User: The target is the ribonuclease P protein component from Actinomycetes.

Target sequence: MLPAERRLRRSDEFQLVIRKGVRSGRTNIVVHMARAAGEMPARAGLVVSKSVGNAVERNLVKRRIRNILRPLLAASPPGRIVVVRALPGCARVSFEELAGQVESAFEQSCRRLVSRETKAGSVVEPC

Starting minibinder: MSEFEELEKVFKEAVKKYSIEEVKEKLRKVFLKYLDIYMPKFPLARERAKRRFENIKSAKELARFIYNFLKFAGKKRDKNLKEFIKALQ

The two are predicted to dock like this:
Amino acid sequence: MLPAERRLRRSDEFQLVIRKGVRSGRTNIVVHMARAAGEMPARAGLVVSKSVGNAVERNLVKRRIRNILRPLLAASPPGRIVVVRALPGCARVSFEELAGQVESAFEQSCRRLVSRETKAGSVVEPC
Amino acid sequence: MSEFEELEKVFKEAVKKYSIEEVKEKLRKVFLKYLDIYMPKFPLARERAKRRFENIKSAKELARFIYNFLKFAGKKRDKNLKEFIKALQ
């Protein structure tokens, strides 16, 4: 599970990441990523709607994505905020397939975020 | 004194005795060991963590990095922290 300090909880933070962040999609997930002000550790939230499945399936997907995100957030510089949206079919792929999708989309989002901020003249820590 | 502040103090003293690069050299094997334990199936995250470790330039940055890395470990953090501290001896 993600520690409380690594969880994105506020709806305005979710909206910020989704609306202003970069995004990278894979077959069963979308990763949104943005930079938050300050020195907070990298944090993540999940969006797992009923289109993913029943309550059992949604809870499985949430647990898997949190377990995948834990090492990714530990390796990230501070100030990143991340939202992972589960897509239909997410509960039916293996953990290894899901982990590969999340990791690759996370890394692509890191690169896109750095590229966008470099173009805007900001100095940012690489992923 | 928090666990981070204790770690920072130990690393600052080590960097005064050695250099930041010598301290990193002493810690590298332990760090790579724990990368294998925590991230065995995440090659991109492992490479990013390695790059971040090698880019550290100060005792404070090193303490923050190791502290946050070990918070991932949970139950065994005190044992794992002791191993990093022992590597400086």
């Amino acid at each position: 599970m993600l520690p409380a300090e690594r969880r994105l909880r506020r709806s305005d933070e979710f909206q910020l990441v989704i609306r202003k962040g970069v995004r990278s999609g894979r077959t069963n997930i979308v990763v949104h990523m943005a930079r938050a002000a300050g020195e907070m550790p990298a944090r993540a939230g999940l969006v797992v709607s009923k289109s993913v499945g029943n309550a059992v399936e949604r809870n499985l997907v949430k647990r898997r994505i949190r377990n995948i995100l834990r090492p990714l957030l530990a390796a990230s510089p501070p100030g990143r905020i991340v939202v992972v949206r589960a897509l239909p079919g997410c509960a039916r792929v293996s953990f290894e397939e899901l982990a590969g999708q999340v990791e690759s989309a996370f890394e692509q989002s890191c690169r896109r975020l750095v590229s966008r901020e470099t173009k805007a003249g900001s100095v940012v820590e690489p992923c | 004194m928090s666990e981070f502040e204790e770690l920072e103090k130990v690393f600052k003293e080590a960097v005064k005795k050695y250099s930041i690069e010598e301290v990193k050299e002493k810690l590298r094997k332990v760090f790579l060991k724990y990368l294998d334990i925590y991230m065995p199936k995440f090659p991109l995250a492992r490479e990013r963590a390695k790059r971040r470790f090698e880019n550290i330039k100060s005792a404070k940055e090193l303490a923050r990095f190791i502290y946050n890395f070990l918070k991932f470990a949970g139950k065994k953090r005190d044992k794992n922290l002791k191993e990093f501290i022992k590597a400086l001896q």

All structures and changes in binding are computed predictions, unconfirmed by measurement.

What would you expect the binder mutations p.Ala45Glu/p.Phe72Asn to do to binding strength?

Model: Probably weaken it greatly, according to the prediction. In the starting design, binder Ala45 makes a backbone hydrogen bond to target Glu103, while binder Phe72 rests against target Arg70 and Ala74. The mutant has no reliable pose, but a glutamate beside Glu103 could be repelled, and asparagine offers little nonpolar surface. The starting design remains the current lead.

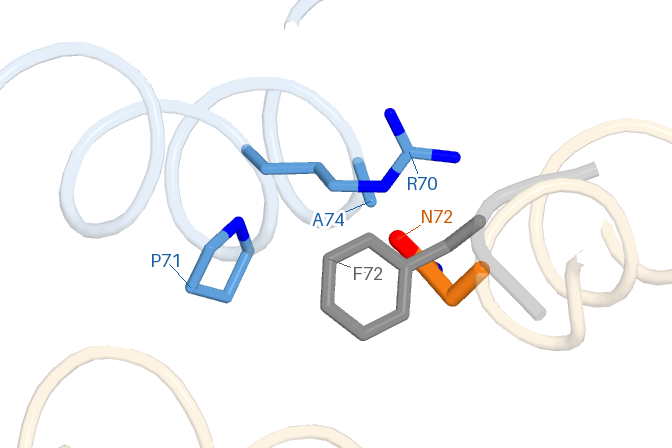
Binder p.Phe72Asn is overlaid on the earlier pose near target Arg70, Pro71 and Ala74, with the old side chain gray, the new one orange and target residues blue. Here and below, any dashes link polar atoms that lie close in one sampled model; the text follows the consensus of the predictions, so the two can differ.

User: Assume p.Arg48Leu/p.Arg52Leu is introduced. Is binding predicted to drop?

Model: Yes, it is predicted to drop. These helix 3 arginines hydrogen-bond to the target backbone around Ala75 and form salt bridges with target Glu107 and Glu125, respectively. Leucine can do neither, which may be costly unless new packing compensates. The mutant's placement is too uncertain to check that.

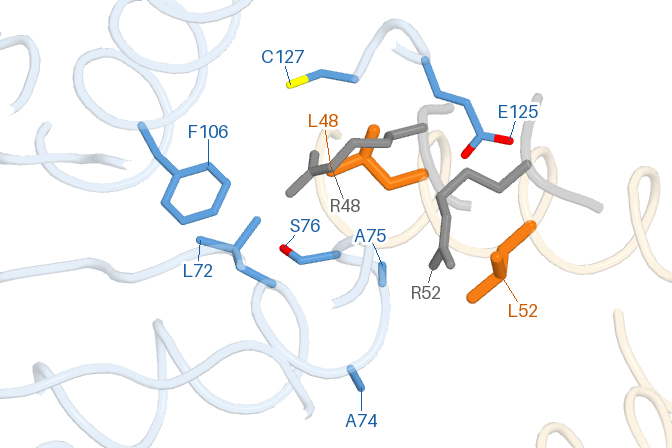
Binder p.Arg48Leu/p.Arg52Leu is shown with target Leu72, Ala75, Ser76, Phe106 and Glu125.

User: Statement: p.Leu44Ile/p.Phe72Val would impair recognition of the target. True?

Model: True, recognition is predicted to suffer. Binder Leu44 lies against target Glu103 and Glu107, and binder Phe72 against target Arg70 and Ala74. Both replacements stay hydrophobic but branch closer to the backbone, which might alter the fit. Without a dependable pose, the cause stays open.

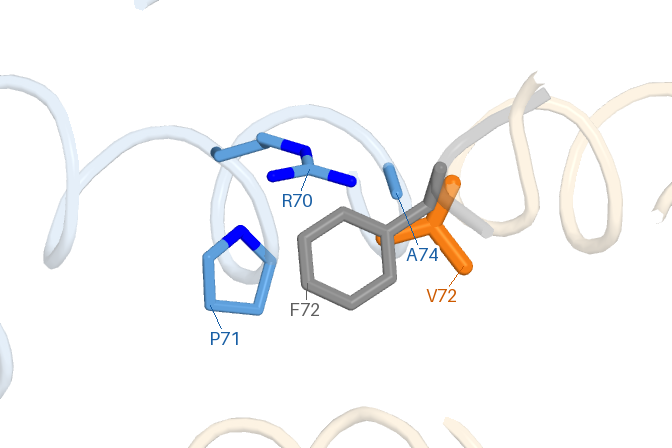
Binder p.Phe72Val is shown with target Arg70, Pro71 and Ala74.

User: Any binding penalty from p.Leu44Val/p.Arg48Ile?

Model: None; the prediction is a bonus, and this mutant becomes the current lead. Binder Val44 keeps leucine's contacts and adds target Leu72. Binder Ile48 gives up arginine's hydrogen bonds and salt bridge but still covers target Ala75 and Phe106. Nearby, binder Ala45 gains target Pro71, while binder Arg52 loses its salt bridge. Compact nonpolar side chains seem to suit this largely hydrophobic patch, though neither mutation can be credited alone.

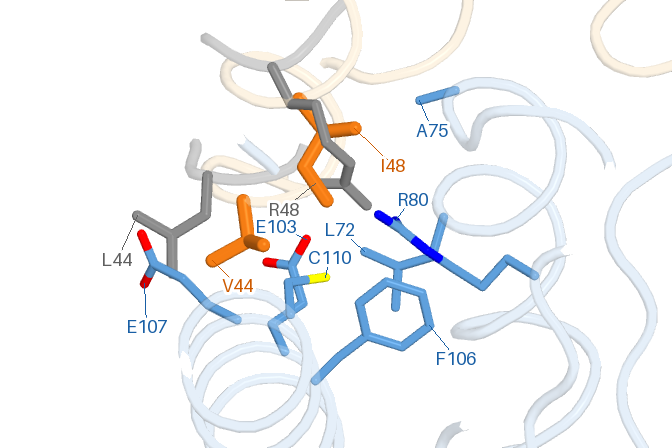
Binder p.Leu44Val/p.Arg48Ile is shown with target Leu72, Ala75, Glu103, Phe106 and Glu107.

User: What do you expect p.Phe42Val/p.Phe72Tyr to do to binding, if anything?

Model: The expected effect is a large weakening. Binder Phe42 reaches from a loop onto target Ile68, Pro71 and Glu103, a span valine may be too short to cover. Binder Phe72 now sits against target Pro3, Arg6 and Ala74, where tyrosine's hydroxyl might lack a partner. Both ideas are tentative, as the mutant cannot be placed with confidence.

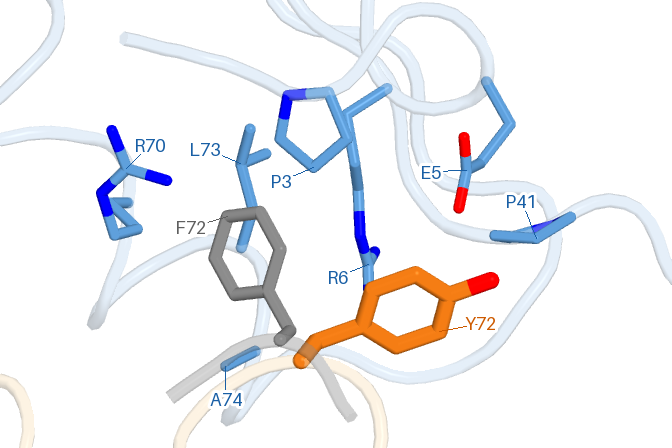
Binder p.Phe72Tyr is shown with target Pro3, Arg6, Arg70 and Ala74.

User: Suppose the current lead takes p.Met39Phe/p.Ile48Arg. Is binding predicted to drop?

Model: Yes, it is predicted to drop sharply. Binder Met39 rests on target Pro71, and binder Ile48 on target Ala75 and Phe106. No trustworthy pose emerges. A rigid ring may fit the loop poorly, and restoring arginine brings a charge back to a nonpolar contact.

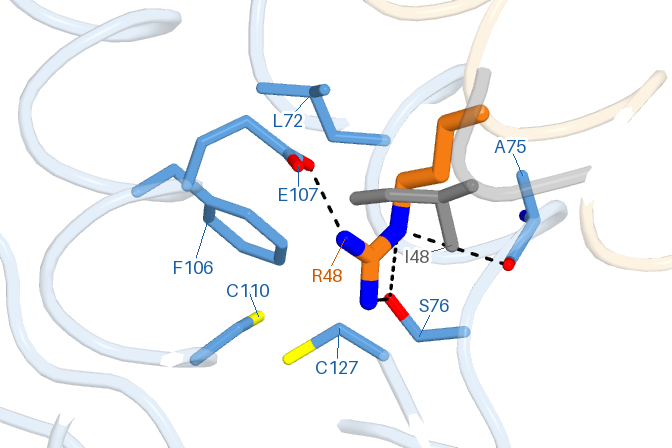
Binder p.Ile48Arg is shown with target Leu72, Ala75, Phe106 and Glu107.

User: Is it true that p.Arg52Tyr/p.Asn55Ser would impair recognition?

Model: Not true; predicted recognition improves greatly, so both mutations join the current lead. Binder Arg52's hydrogen bonds to the backbone of target Ala75 and Ser76 disappear, and Tyr52 lies against target Pro77. Aromatic rings often pair well with proline. Binder Ser55 settles onto target Pro126, which asparagine only grazes. Binder Arg51 also gains a salt bridge with target Glu107, and binder Phe65 meets target Ala75, so the benefit may be spread across the interface.

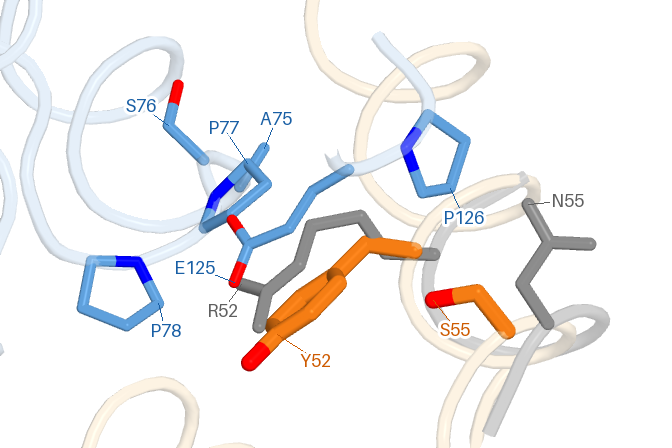
Binder p.Arg52Tyr/p.Asn55Ser is shown with target Ala75, Ser76, Pro77 and Pro126.

User: Does p.Glu61Gln/p.Phe69Leu carry a binding penalty?

Model: None is predicted, and no bonus either, so the current lead stands. On binder helix 4, position 61 has no lasting target contact with either side chain. Binder Phe69 has none either, and Leu69 only brushes target Ala74. Elsewhere, gains such as a salt bridge from binder Arg64 to target Glu39 may offset contacts lost by binder Phe42 and Val44.

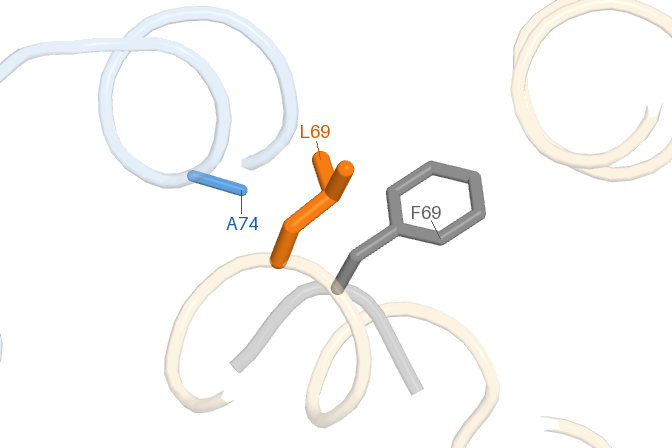
Binder p.Phe69Leu is shown with target Ala74.

User: How would you expect p.Met39Phe/p.Phe72Val to affect binding strength?

Model: It is expected to weaken binding considerably. Binder Phe39 keeps target Pro71 and adds Ala74. However, binder Val72 only skims Ala74, losing phenylalanine's packing on target Arg70 and Pro71 and its backbone hydrogen bond. Binder Phe42 also leaves target Ile68 and Glu103, and binder Val44 loses its backbone bond to Glu103, suggesting a wider loosening.

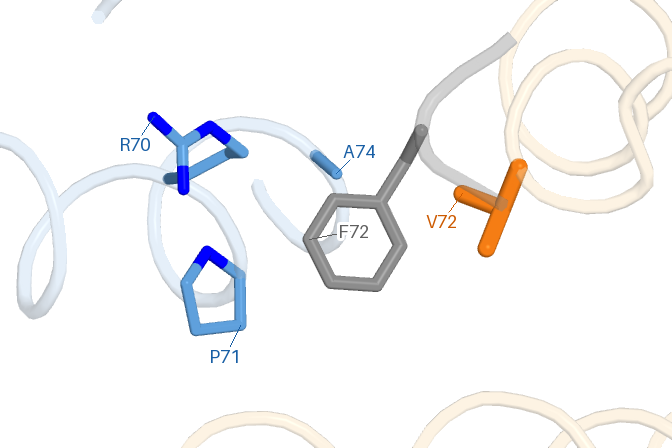
Binder p.Phe72Val is shown beside target Arg70, Pro71 and Ala74.

User: Assume p.Tyr52Phe/p.Phe72Leu is made. Does predicted binding fall?

Model: Yes, it is predicted to fall. Binder Phe52 lacks the hydroxyl but touches target Ser76 and Pro78 as well as Pro77. Binder Leu72 keeps target Arg70 and Ala74, yet loses Pro71 and the backbone hydrogen bond. Binder Phe65 leaves target Ala75, and binder Arg51 approaches the like-charged target Arg111. Together these changes may outweigh the added packing.

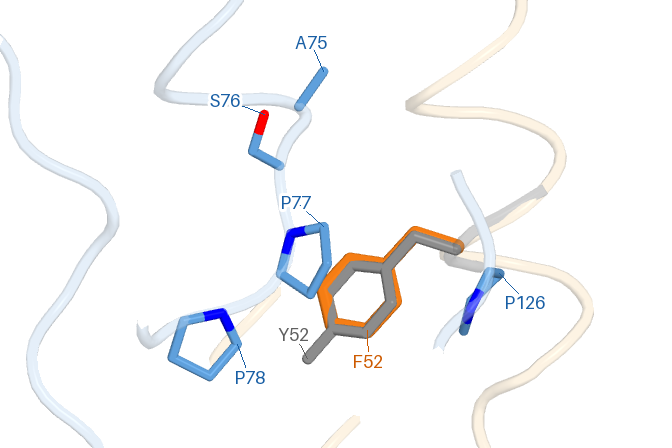
Binder p.Tyr52Phe is shown with target Ser76, Pro77 and Pro78.

User: Statement: p.Phe42Met/p.Ala45Met would impair recognition. True?

Model: True, modelled recognition is badly impaired. The binder shifts: its residue 42 trades target Ile68 and Pro71 for Leu72, Phe106 and Glu107. Binder residue 45 leaves target Pro71 and Leu72 for Ala75, Ser76 and Phe106, and its backbone bond moves from target Glu103 to Glu107. Methionine may be too long for the space alanine fills, though the lost ring could also matter.

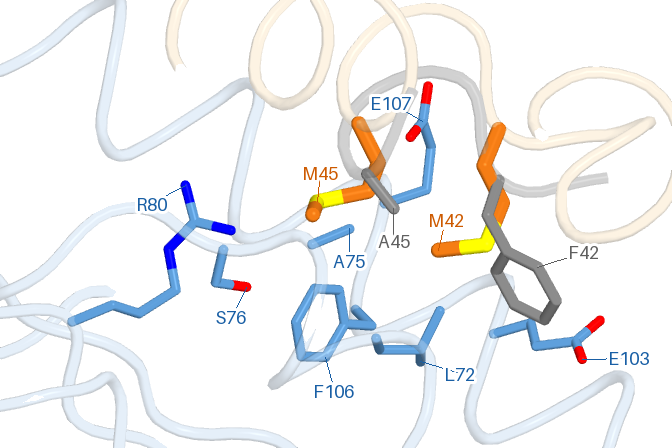
Binder p.Phe42Met/p.Ala45Met is shown near target Leu72, Glu103, Phe106 and Glu107, with the old binder overlaid on the new pose.

User: Any penalty from p.Pro43Arg/p.Phe72Met?

Model: Yes, a large predicted penalty. Binder Pro43, at the start of helix 3, just grazes target Glu103, and arginine finds no steady partner. Binder Met72 retains only target Ala74 of phenylalanine's contacts, while binder Phe42 loses target Ile68 and Glu103. Proline's rigidity may help position the neighboring loop, but the two mutations' effects cannot be separated.

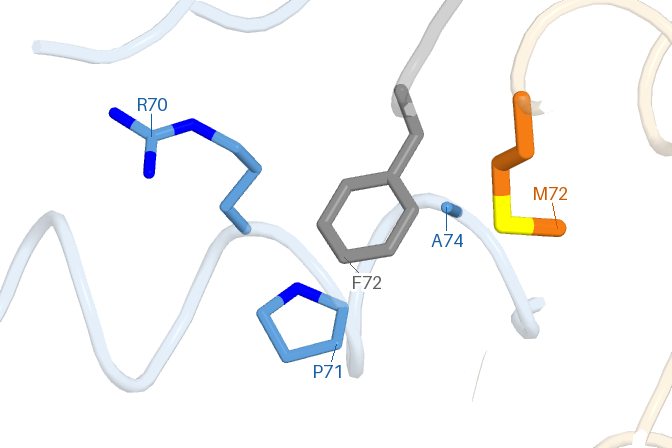
Binder p.Phe72Met is shown with target Arg70, Pro71 and Ala74.

User: What would you expect from p.Phe69Leu/p.Phe72Val?

Model: Stronger binding is predicted, making this the current lead. Binder Leu69 rests on target Ala74, where Phe69 makes no steady contact. Binder Val72 touches the target only lightly, and the backbone hydrogen bond to target Arg70 now comes from binder Lys71. Neither mutation brings a gain in its earlier pairings, so they may cooperate, with two smaller side chains letting helix 4 settle differently.

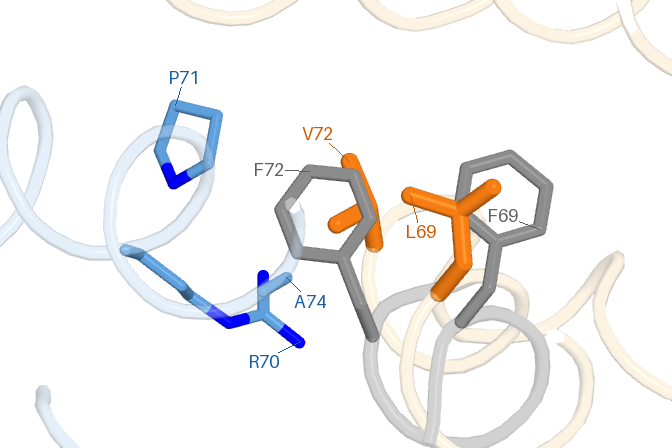
Binder p.Phe69Leu/p.Phe72Val is shown with target Arg70, Pro71 and Ala74.

User: If p.Ala45Leu/p.Arg51Lys is introduced, is binding predicted to drop?

Model: Yes, a drop is predicted. Binder Ala45 nestles against target Pro71 and Leu72. Leucine instead meets target Leu72, Ser76 and Phe106 in a shifted pose, its backbone bond moving from target Glu103 to Glu107. This again suggests crowding. Binder Lys51 also loses arginine's hydrogen bond to the backbone of target Cys127, perhaps through its shorter reach.

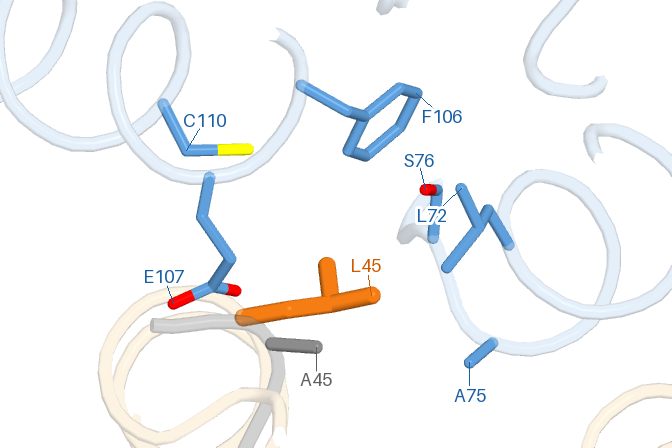
Binder p.Ala45Leu is shown near target Leu72, Ser76, Phe106 and Glu107, with the old binder overlaid on the new pose.

User: True or not: p.Met39Trp/p.Val44Thr would impair recognition?

Model: True, and severely so in the prediction. Binder Trp39 spreads from target Pro71 onto Ala74 and Ala75. Binder Thr44 keeps target Leu72 but loses Glu107, and the backbone bonds from binder positions 44 and 45 to target Glu103 both vanish. The bulky ring may displace the loop, or threonine's hydroxyl may be ill suited to a spot held by a methyl group.

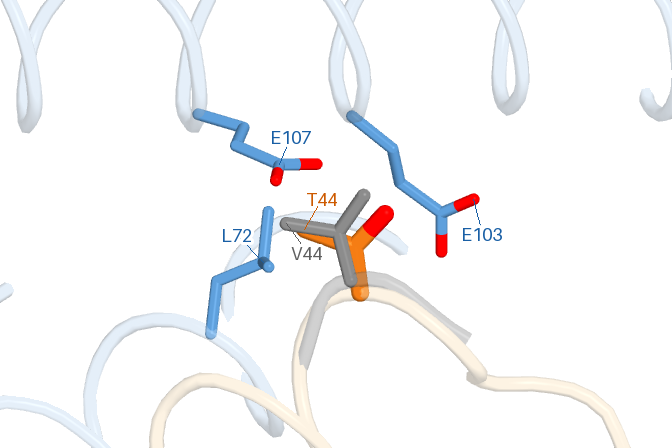
Binder p.Val44Thr is shown with target Leu72, Glu103 and Glu107.

User: Is there a binding penalty for p.Met39Glu/p.Val44Met?

Model: Yes, a heavy one is predicted. Binder Met39 covers target Pro71, which offers nothing to balance glutamate's charge. Binder Val44 fits among target Leu72, Glu103 and Glu107, where methionine may be too long. These are inferences from the current lead, since the mutant's pose is unresolved.

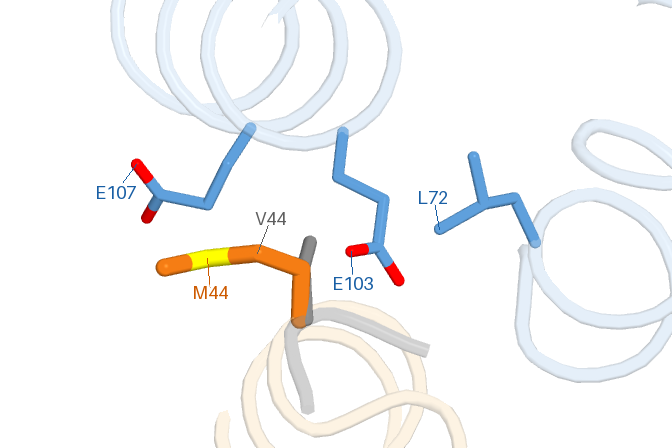
Binder p.Val44Met is shown with target Leu72, Glu103 and Glu107.

User: What is p.Ala45Leu/p.Ala49Tyr likely to do to binding?

Model: Weaken it greatly, by the prediction. Both binder alanines face the target, Ala45 at its Pro71 and Leu72, and Ala49 at its Ala75. No reliable arrangement appears for the mutant, but larger side chains would plausibly hold the helices apart.

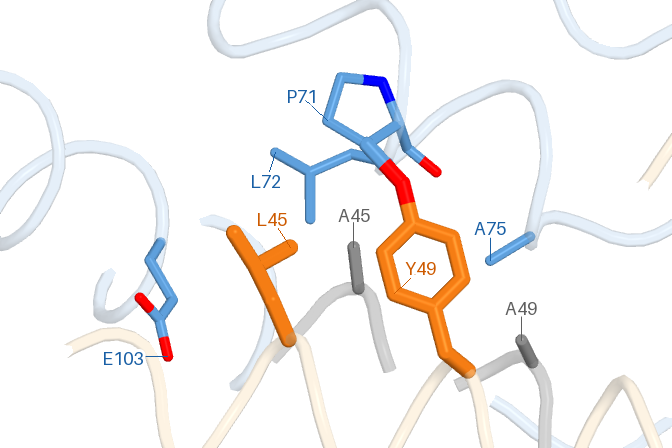
Binder p.Ala45Leu/p.Ala49Tyr is shown with target Pro71, Leu72, Ala75 and Glu103.

User: Assume p.Ala45Asn/p.Phe65Trp is introduced. Is binding predicted to drop?

Model: Yes, it is predicted to drop steeply. Binder Asn45 leaves alanine's site, hydrogen-bonding to target Arg80 and Glu107 and touching Cys110. Binder Trp65 keeps target Ala75 and adds Ser76. The pose shifts, however, taking binder Met39 and Phe42 off target Pro71. The new contacts apparently fail to make up for the original fit.

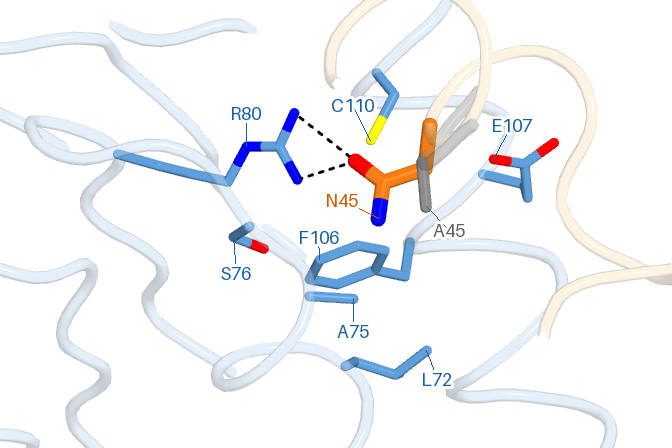
Binder p.Ala45Asn is shown near target Arg80, Glu107 and Cys110, with the old binder overlaid on the new pose.

User: Which design comes out best overall?

Model: The one carrying p.Leu44Val/p.Arg48Ile/p.Arg52Tyr/p.Asn55Ser/p.Phe69Leu/p.Phe72Val. It is predicted to bind far better than the starting design, with a confidently modelled interface.

Final sequence: MSEFEELEKVFKEAVKKYSIEEVKEKLRKVFLKYLDIYMPKFPVAREIAKRYFESIKSAKELARFIYNLLKVAGKKRDKNLKEFIKALQ

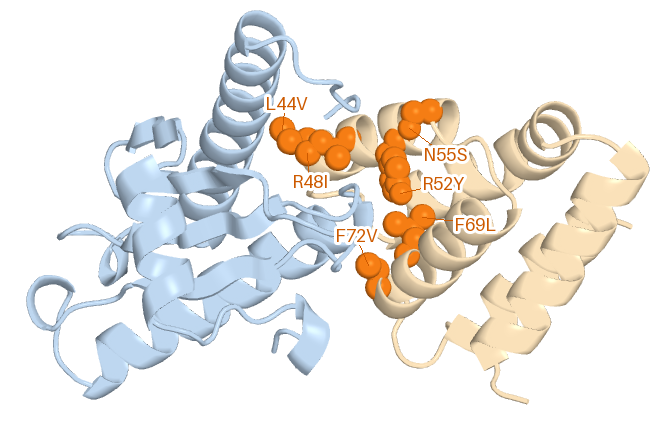
The whole final complex shows the target in pale blue and the binder in pale orange, with side chains that differ from the start as orange spheres.

User: What does this target want from a binder?

Model: The predictions favor a close, mostly nonpolar fit around target Pro71, Leu72, Ala75 and Phe106. Binder helix 3 supplies it through compact, branched Val44 and Ile48 and small Ala45 and Ala49, with backbone hydrogen bonds from positions 44 and 45 to target Glu103. In the binder's loop, flexible Met39 and aromatic Phe42 cover target Pro71.

Further along, they favor an aromatic binder Tyr52 on target Pro77, a small binder Ser55 on target Pro126, and binder Arg51 reaching the backbone of target Cys127. On binder helix 4, aliphatic Leu69 and Val72 are favored as a pair near target Ala74, while binder Lys71 engages target Glu5 and Arg70.

They disfavor enlarging binder position 45 or 49, placing a ring or an acid at 39, removing the ring at 42, and replacing Phe72 without the accompanying Leu69. Because every mutant changes two residues, these preferences are inferred from pairs. Added contacts tend not to pay when the binder loses its hold on target Pro71 or Glu103.